The starting design is a 63-residue minibinder that lays two helices against a LytTR family transcriptional regulator from Eubacterium. All structures and binding changes described here are computed predictions, and none has been checked by experiment.

Target sequence: MKITVDLDENYIENEVVIKCSKINEEIIELQKVISTYKSKNVKIKLYKVNVVYYEFLENIIFFETEGDVVKAHTRDEIFMTKNRLYELEQILPYYFCRISKSAIVNVKEIYSISKNITASSKIEFKDTYKHVFVSRGYFKPLKNKIEEIRSVI

Starting binder: NKILEELIIIFEDMDAFLEEAEEIILKNGDEEVKEIYDFTQKEYVKLLKIIEALEEKIAKEKQ

Here is the predicted structure of the unmutated complex.
């Protein structure tokens, strides 16, 4: 496979072009890897009281509405956001998934999902006691996203 | 539990409303719909907490 870089100071936006005679599993996997790379170093502007933080999105395990504010959770910390969940949904990378009208989860960080006999399922994360719930209507989209991202066999 | 089932029905109705409201807000930016959305979402979160508490209580009674 030949890889070339076309450097031009006039380019505003980086572009990747895959030239192939047919789409096979190798090409699909390359497209997935490239898409994943674009998301790795993204930061989000968050708040604690009067302090601004720039956190890596990959460290956020979920967003959850608490009162009038959407909070961003890492394993150890809680930050405030200025965005509503439906606004975050428009800008977050592909590995974040809406799981209710009150929460968005980082699918890569899910450790377990415990299905209750009722309306919701409990999502747990490794190395923290924090949890969040996925509502019944969101479970199938979440399951599909997990299978897509985590390559479950 | 009949009470839990009724609460879940109400919760799902609120979810459907919030879905429609989000679509309107994202398309038109309607401030009146935003205000109704914000109010309804607060009630949605309260109801979710009530449902979770009832589910936890039922789980403990099985022990």
């Amino acid at each position: 496979m030949k890889i070339t870089v076309d450097l031009d100071e006039n380019y505003i936006e980086n572009e990747v072009v895959i030239k192939c005679s047919k789409i096979n599993e190798e090409i699909i996997e390359l497209q997935k890897v490239i898409s994943t790379y674009k998301s790795k170093n993204v930061k989000i502007k968050l708040y604690k009281v009067n302090v601004v933080y720039y956190e890596f999105l990959e460290n956020i395990i979920f967003f959850e509405t608490e009162g009038d504010v959407v909070k961003a959770h890492t394993r150890d910390e809680i930050f405030m956001t200025k965005n509503r969940l439906y606004e975050l949904e428009q800008i977050l990378p592909y590995y974040f998934c809406r799981i209710s009208k009150s929460a968005i989860v980082n699918v890569k960080e899910i450790y377990s999902i415990s299905k209750n006999i009722t309306a919701s399922s409990k999502i747990e994360f490794k190395d923290t006691y924090k949890h969040v719930f996925v509502s019944r209507g969101y479970f199938k989209p979440l399951k599909n996203k997990i299978e897509e991202i985590r390559s479950v066999i | 539990n009949k009470i839990l089932e009724e609460l879940i029905i109400i919760f799902e109705d609120m979810d459907a409303f919030l879905e429609e409201a989000e679509e309107i807000i994202l398309k038109n930016g309607d401030e009146e719909v935003k205000e109704i959305y914000d109010f309804t979402q607060k009630e949605y979160v309260k109801l979710l907490k009530i449902i979770e508490a009832l589910e936890e209580k039922i789980a403990k009674e099985k022990q």

On the binder's first helix, D15, L18, E19 and E22 gather around target K101, while E12 and E22 form salt bridges with target R136 and R98, respectively. Target Y86 meets E22, I25 and L26, along with Y37 from the second helix. Further along that helix, Q41 and Y44 hydrogen-bond to the backbone of target K101, E52 rests on target F133, and E55 reaches the target loop at T118 and A119.

Each candidate is made from, and compared with, the best design so far, called the parent.

The L18Y/Y44W candidate is predicted to bind far less avidly than the parent. In the parent, both residues lie against target K101, and Y44 also bonds to its backbone and touches target S102. The candidate has no reliable placement on the target. Larger rings may crowd the site, and tryptophan lacks the tyrosine hydroxyl, but the pair does not separate these effects.

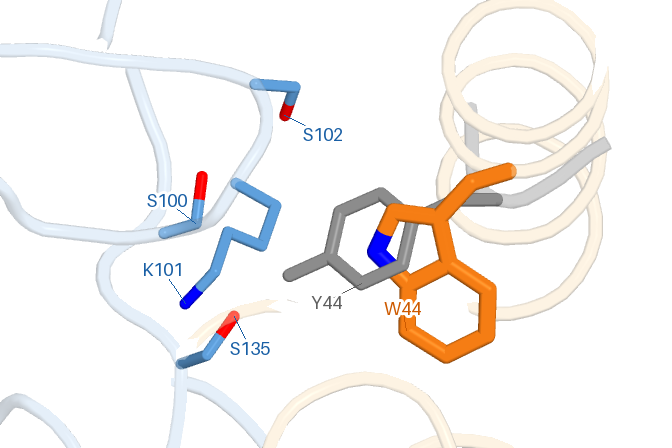
Y44W laid onto the parent's pose, with the old side chain in gray, the new one in orange, and target S100, K101, S102 and S135 in blue. The close-ups each come from a single predicted structure, whose polar contacts are dashed; the text counts only contacts that most of the models share.

After L48E, the binder is expected to bind tighter. Leucine at this second-helix position only grazes target S102, whereas glutamate hydrogen-bonds to it. A carboxylate is a good acceptor for a serine hydroxyl and probably suits this polar loop better than a hydrocarbon does. L48E is carried forward.

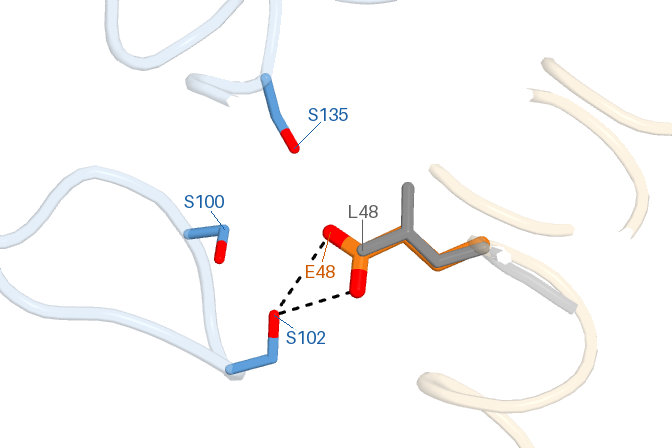
L48E beside target S100, S102 and S135.

Predicted binding by the Y37V candidate trails that of the parent by a wide margin. Binder Y37 rests against target Y86, and with valine there the complex cannot be modelled with confidence. A short, branched side chain probably cannot span the gap that the ring fills, and valine is also a poor helix former.

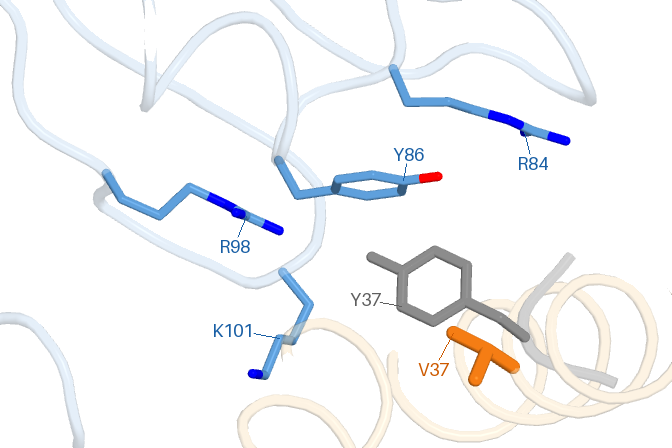
Y37V with target R84, Y86, R98 and K101.

In the D15R/Q41S candidate, the computed association with the target is much weaker than in the parent. Binder D15 forms a salt bridge with target K101 and a hydrogen bond with target Y138, while Q41 bonds to the K101 backbone. No dependable pose emerges for the candidate. Arginine would bring a positive charge up to the lysine, and serine may be too short to reach the backbone, so either could be responsible.

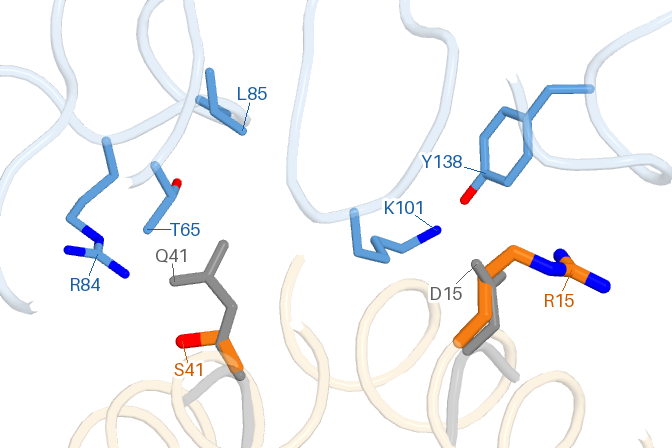
D15R/Q41S laid onto the parent's pose, with target T65, R84, L85, K101 and Y138.

The substitution E48N makes the binder's predicted hold on the target much looser. The hydrogen bond to target S102 disappears, and asparagine finds no lasting partner. Polarity alone seems insufficient at this position, which may need glutamate's extra length, its charge or both.

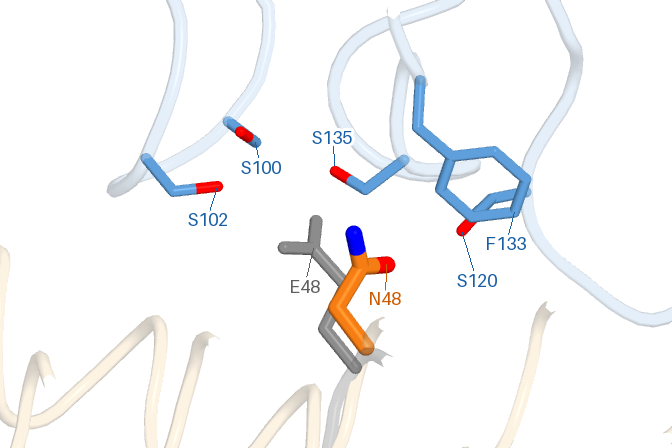
E48N near target S100, S102, S120, F133 and S135.

The E22D candidate is expected to bind much less avidly than the parent. Binder E22 lies against target Y86 and K101 and pairs with target R98, despite the like charge of target E89 nearby. With aspartate, the binder's placement becomes uncertain. The charge is unchanged, so losing one methylene probably costs the reach needed for the salt bridge and the packing.

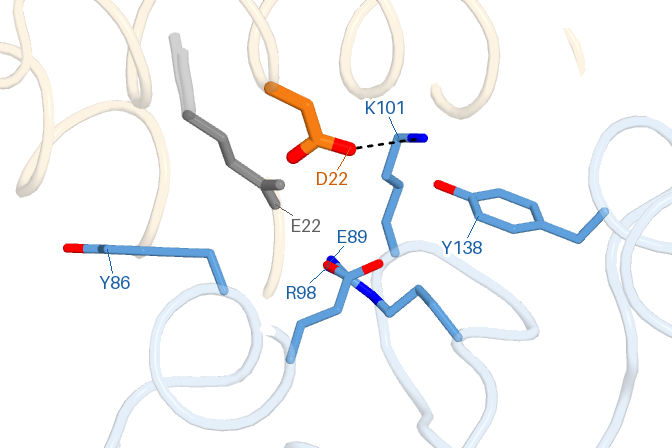
E22D among target Y86, E89, R98, K101 and Y138.

After Y44T, the binder is predicted to bind far more loosely. Tyrosine both leans on target K101 and hydrogen-bonds to its backbone, and the candidate yields no trustworthy bound structure. Threonine also has a hydroxyl, but presumably holds it too close to the helix to do the same job.

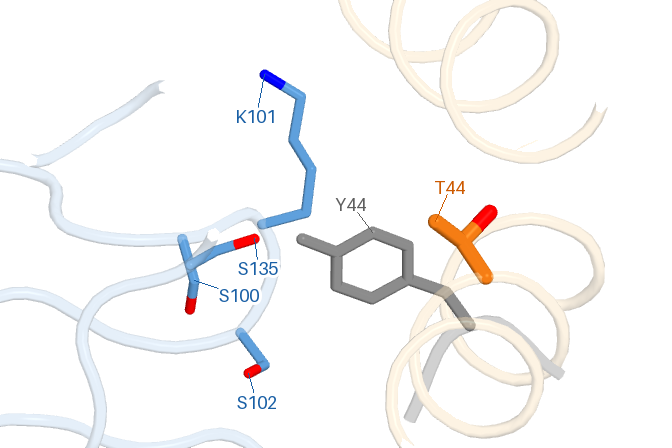
Y44T facing target S100, K101, S102 and S135.

Modelled binding by the L26K/Q41M candidate falls short of the parent's. Binder L26 covers target Y86 and Q90, while lysine only brushes Q90. At position 41, methionine trades the backbone hydrogen bond for packing against target T65, K101 and S102. Contacts also appear elsewhere, including binder Y37 with target R84. The lost cover on Y86 may outweigh these gains, although neither substitution is tested alone.

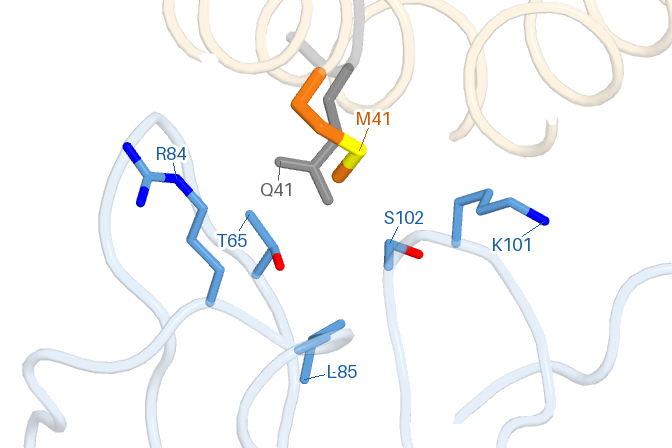
Q41M with target T65, R84, L85, K101 and S102.

In the L18Y candidate, the predicted interaction is far weaker than in the parent. Leucine sits against target K101, and with tyrosine no convincing pose is found. This substitution is therefore unfavorable even without Y44W, perhaps because the space beside the lysine is too small for a ring.

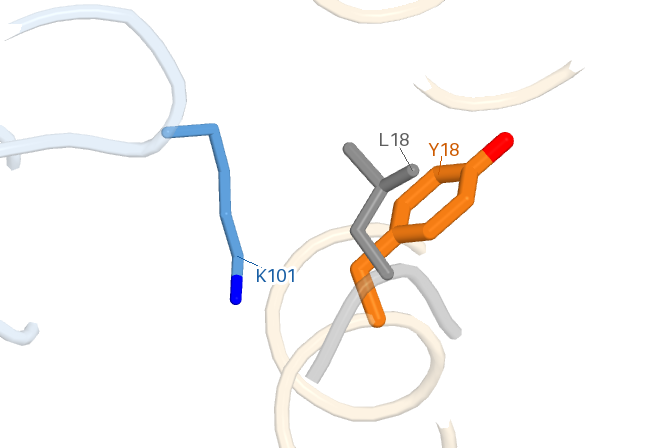
L18Y next to target K101.

With Q41L, the binder's computed hold on the target tightens. Glutamine's hydrogen bond to the backbone of target K101 gives way to leucine packing against target T65 and K101. Threonine and lysine both offer hydrocarbon surface, and covering it appears to be worth more than the polar bond. Q41L joins L48E in the parent.

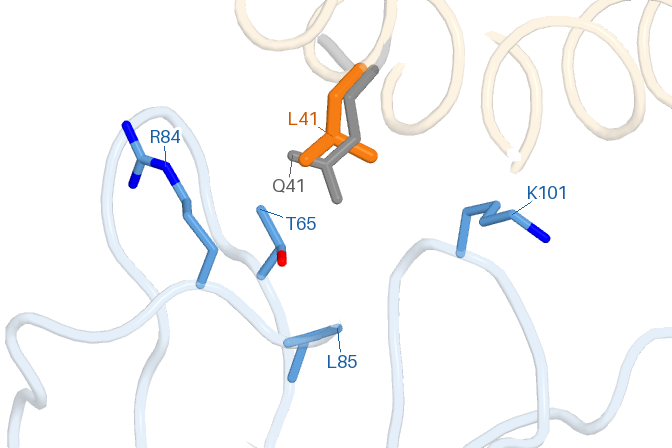
Q41L with target T65, R84, L85 and K101.

The E12Y candidate is predicted to bind far less avidly than the parent. On the first helix, the salt bridge to target R136 becomes a packing contact with the same arginine, and binder E55 shifts its packing from target A119 to T118. A neutral ring seems a poor replacement for an opposite charge here.

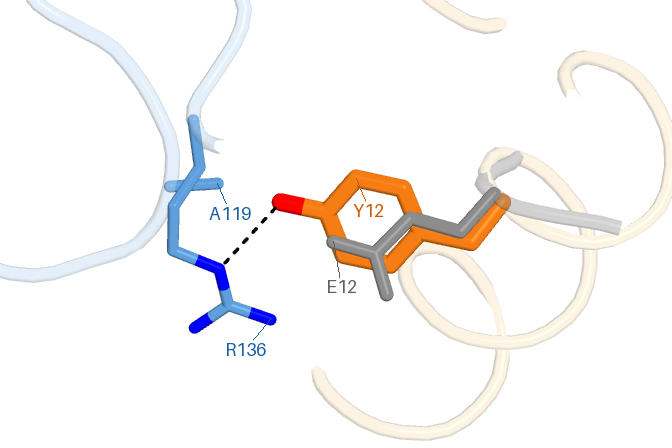
E12Y near target A119 and R136.

After E19N/E55L, the binder is expected to bind much more loosely. Asparagine replaces the salt bridge to target K101 with a hydrogen bond. Leucine cannot make the hydrogen bonds that E55 forms with target T118, S120 and the A119 backbone, and it only skims that loop. Binder E48 gains a bond to target S135, but I8 loses its packing on target A119, E12 its bridge to R136 and D15 its bond to Y138. Such scattered losses suggest that the binder sits differently, possibly for want of the anchor at position 55.

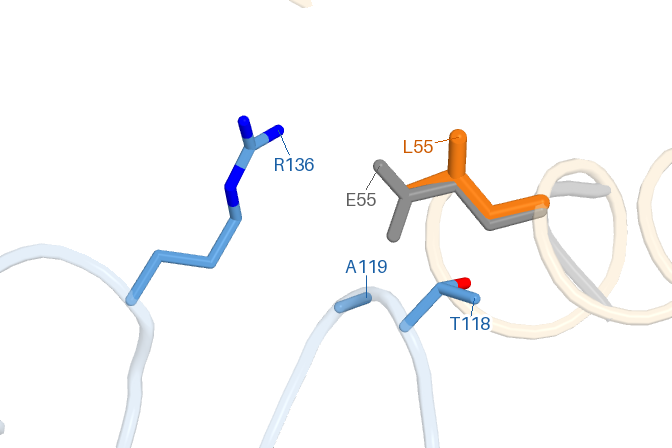
E55L with target T118, A119 and R136, the parent laid onto the candidate's pose.

Computed binding by the D15K/E52H candidate lags far behind the parent's. In the parent, D15 engages target K101 and Y138, and E52 lies on target F133. The candidate cannot be placed reliably. As with D15R, a positive charge facing K101 is a plausible cause, though again a second substitution is present.

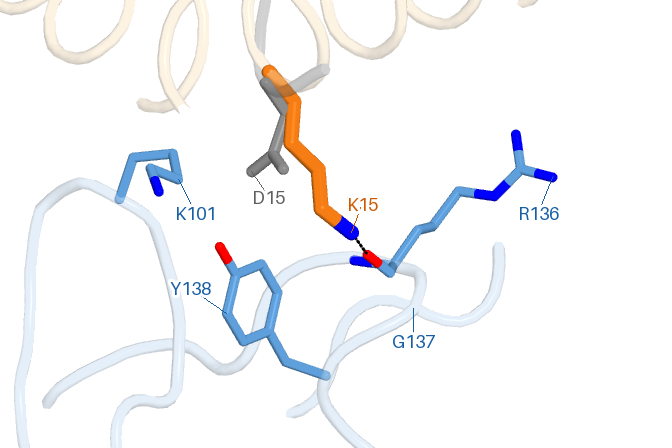
D15K beside target K101, R136, G137 and Y138.

In the E19K candidate, the modelled attachment to the target is much weaker than in the parent. The salt bridge to target K101 is lost, and the new lysine hardly meets that residue. A bond gained between binder E48 and target S135 does not compensate. This lone charge reversal supports the idea that K101 disfavors positive neighbors.

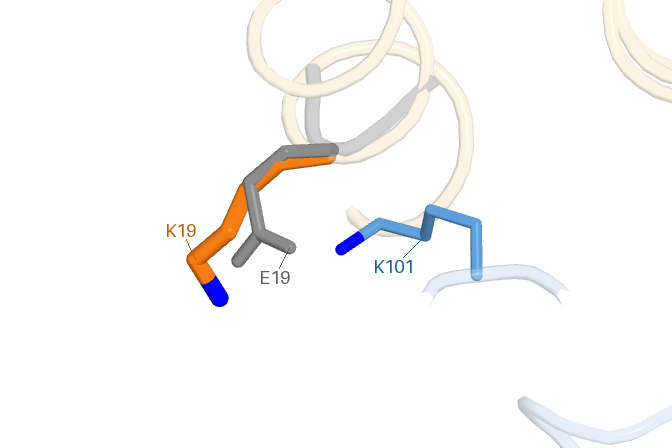
E19K opposite target K101.

Together, Y44T/E55S greatly loosen the binder's predicted hold. Threonine keeps none of the tyrosine's contacts with target K101. Serine bonds to target N116 and touches T118, but gives up glutamate's hydrogen bonds to T118, A119 and S120. Binder D15 also loses target Y138, while E48 gains target S135. Y44T alone is very costly in an earlier parent, so the share due to E55S is unclear.

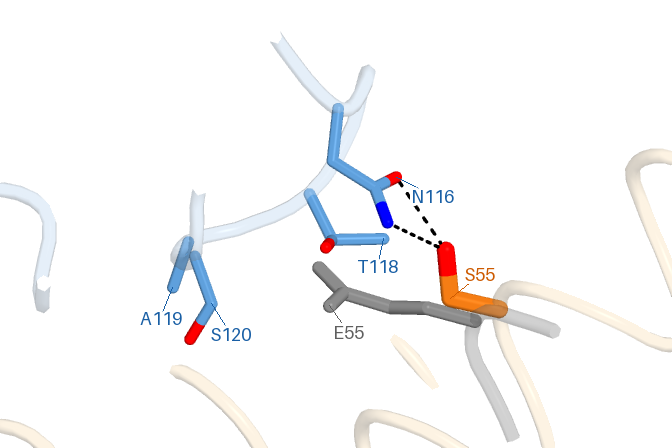
E55S with target N116, T118, A119 and S120.

The E19Q/E52H candidate is predicted to bind more avidly than the parent. Glutamine exchanges the salt bridge with target K101 for a hydrogen bond and packing, and histidine lies on target F133 as glutamate did. A ring may suit the phenylalanine better, and binder D15 may already supply enough charge for K101, but neither substitution can be credited alone. The result also points to D15K as the likelier liability in D15K/E52H. Both E19Q and E52H are carried forward.

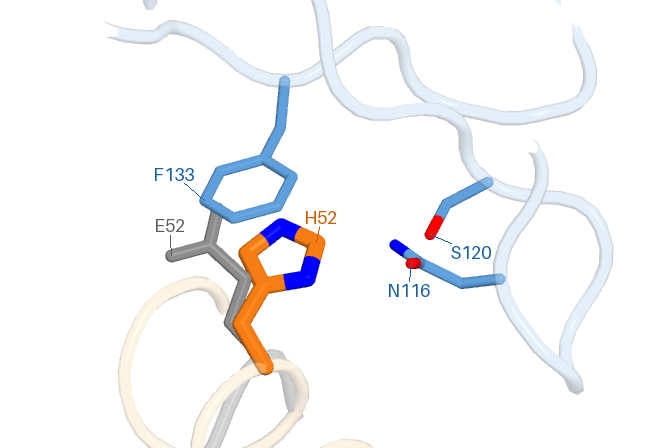
E52H with target N116, S120 and F133.

After Q19Y/Y44F, the binder is expected to bind far more loosely. Tyrosine at position 19 makes only glancing contact with target K101, where glutamine bonded and packed. Phenylalanine still rests on K101 but, lacking a hydroxyl, loses the backbone bond, and the contact with target S102 goes too. Binder D15 also parts from target Y138. Both substitutions remove a hydrogen bond to K101, so both may contribute.

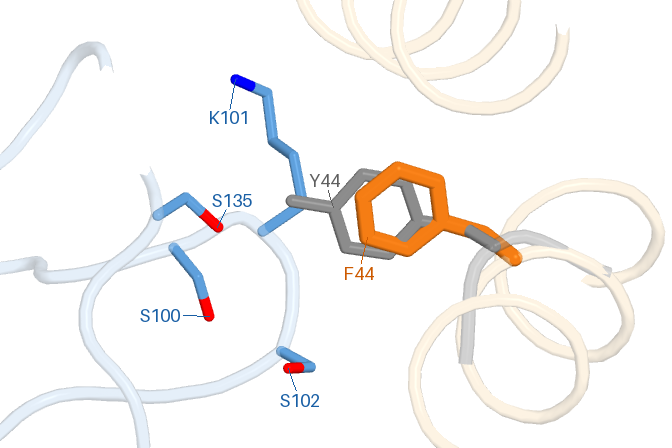
Y44F facing target S100, K101, S102 and S135.

Predicted binding by the K34Y/V45Y candidate trails that of the parent. On the second helix, K34 scarcely reaches target R84 and Y86, whereas tyrosine settles against R84. Y45 keeps valine's contact with target T65 and adds E66, and binder K42 picks up target G67. These added contacts do not explain the decline.

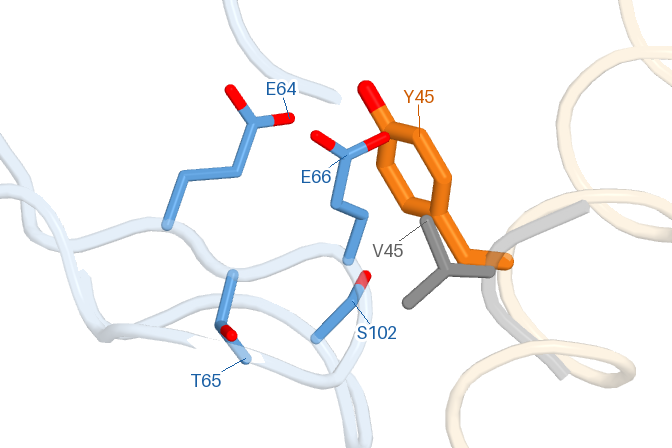
V45Y near target E64, T65, E66 and S102.

With E22D made in the current parent, the computed interaction is again much weaker. Glutamate still bridges to target R98 and lies against Y86 and K101, and aspartate once more leaves the pose unresolved. The substitutions adopted in between do not appear to relieve the need for length here.

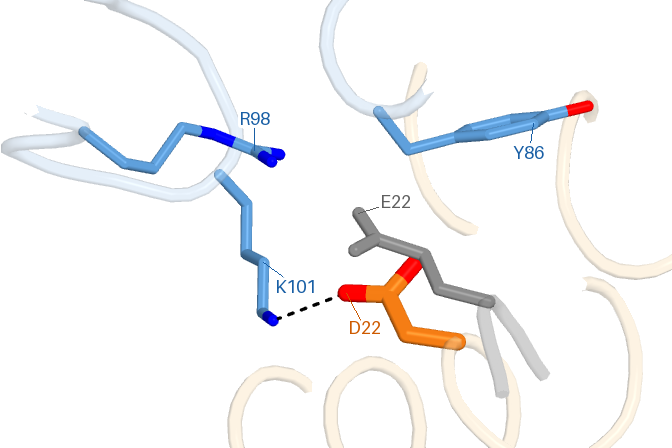
E22D with target Y86, R98 and K101.

The best design overall is E19Q/Q41L/L48E/E52H. It is predicted to bind far better than the starting design, and its interface is modelled with confidence.

Final binder: NKILEELIIIFEDMDAFLQEAEEIILKNGDEEVKEIYDFTLKEYVKLEKIIHALEEKIAKEKQ

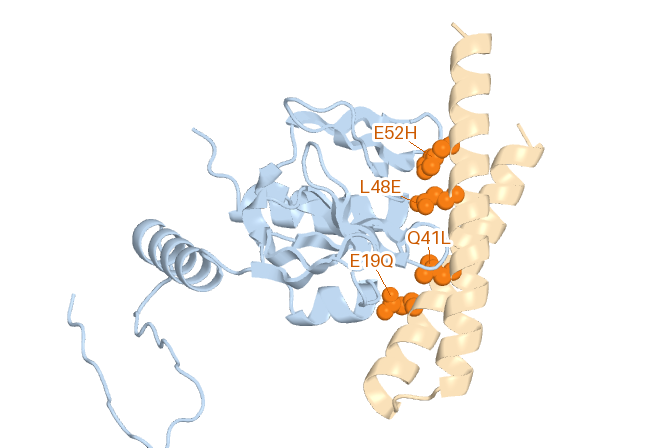
The whole final complex, with the target in pale blue, the binder in pale orange and the side chains of E19Q/Q41L/L48E/E52H as orange spheres.

The predictions favor a binder that surrounds target K101 with an acid at position 15, leucine at 18, a hydrogen-bonding partner such as glutamine at 19, and tyrosine at 44 to reach the backbone. Nearby, they favor leucine at 41 against target T65 and glutamate at 48 for target S102. Histidine at 52 over target F133 is supported in combination with Q19.

Around this center, the favored design has full-length glutamates at 12 and 22 for target R136 and R98, covers target Y86 with L26 and Y37, and keeps E55 bonded to target T118 and S120. The evidence for positions 15, 26 and 55 comes only from paired substitutions. The predictions argue against positive charges facing K101, shorter side chains at 22, 37, 44 or 48, and tyrosine at 12 or 18. Extra bulk at 34 and 45 together is also disfavored, even though it touches more of the target.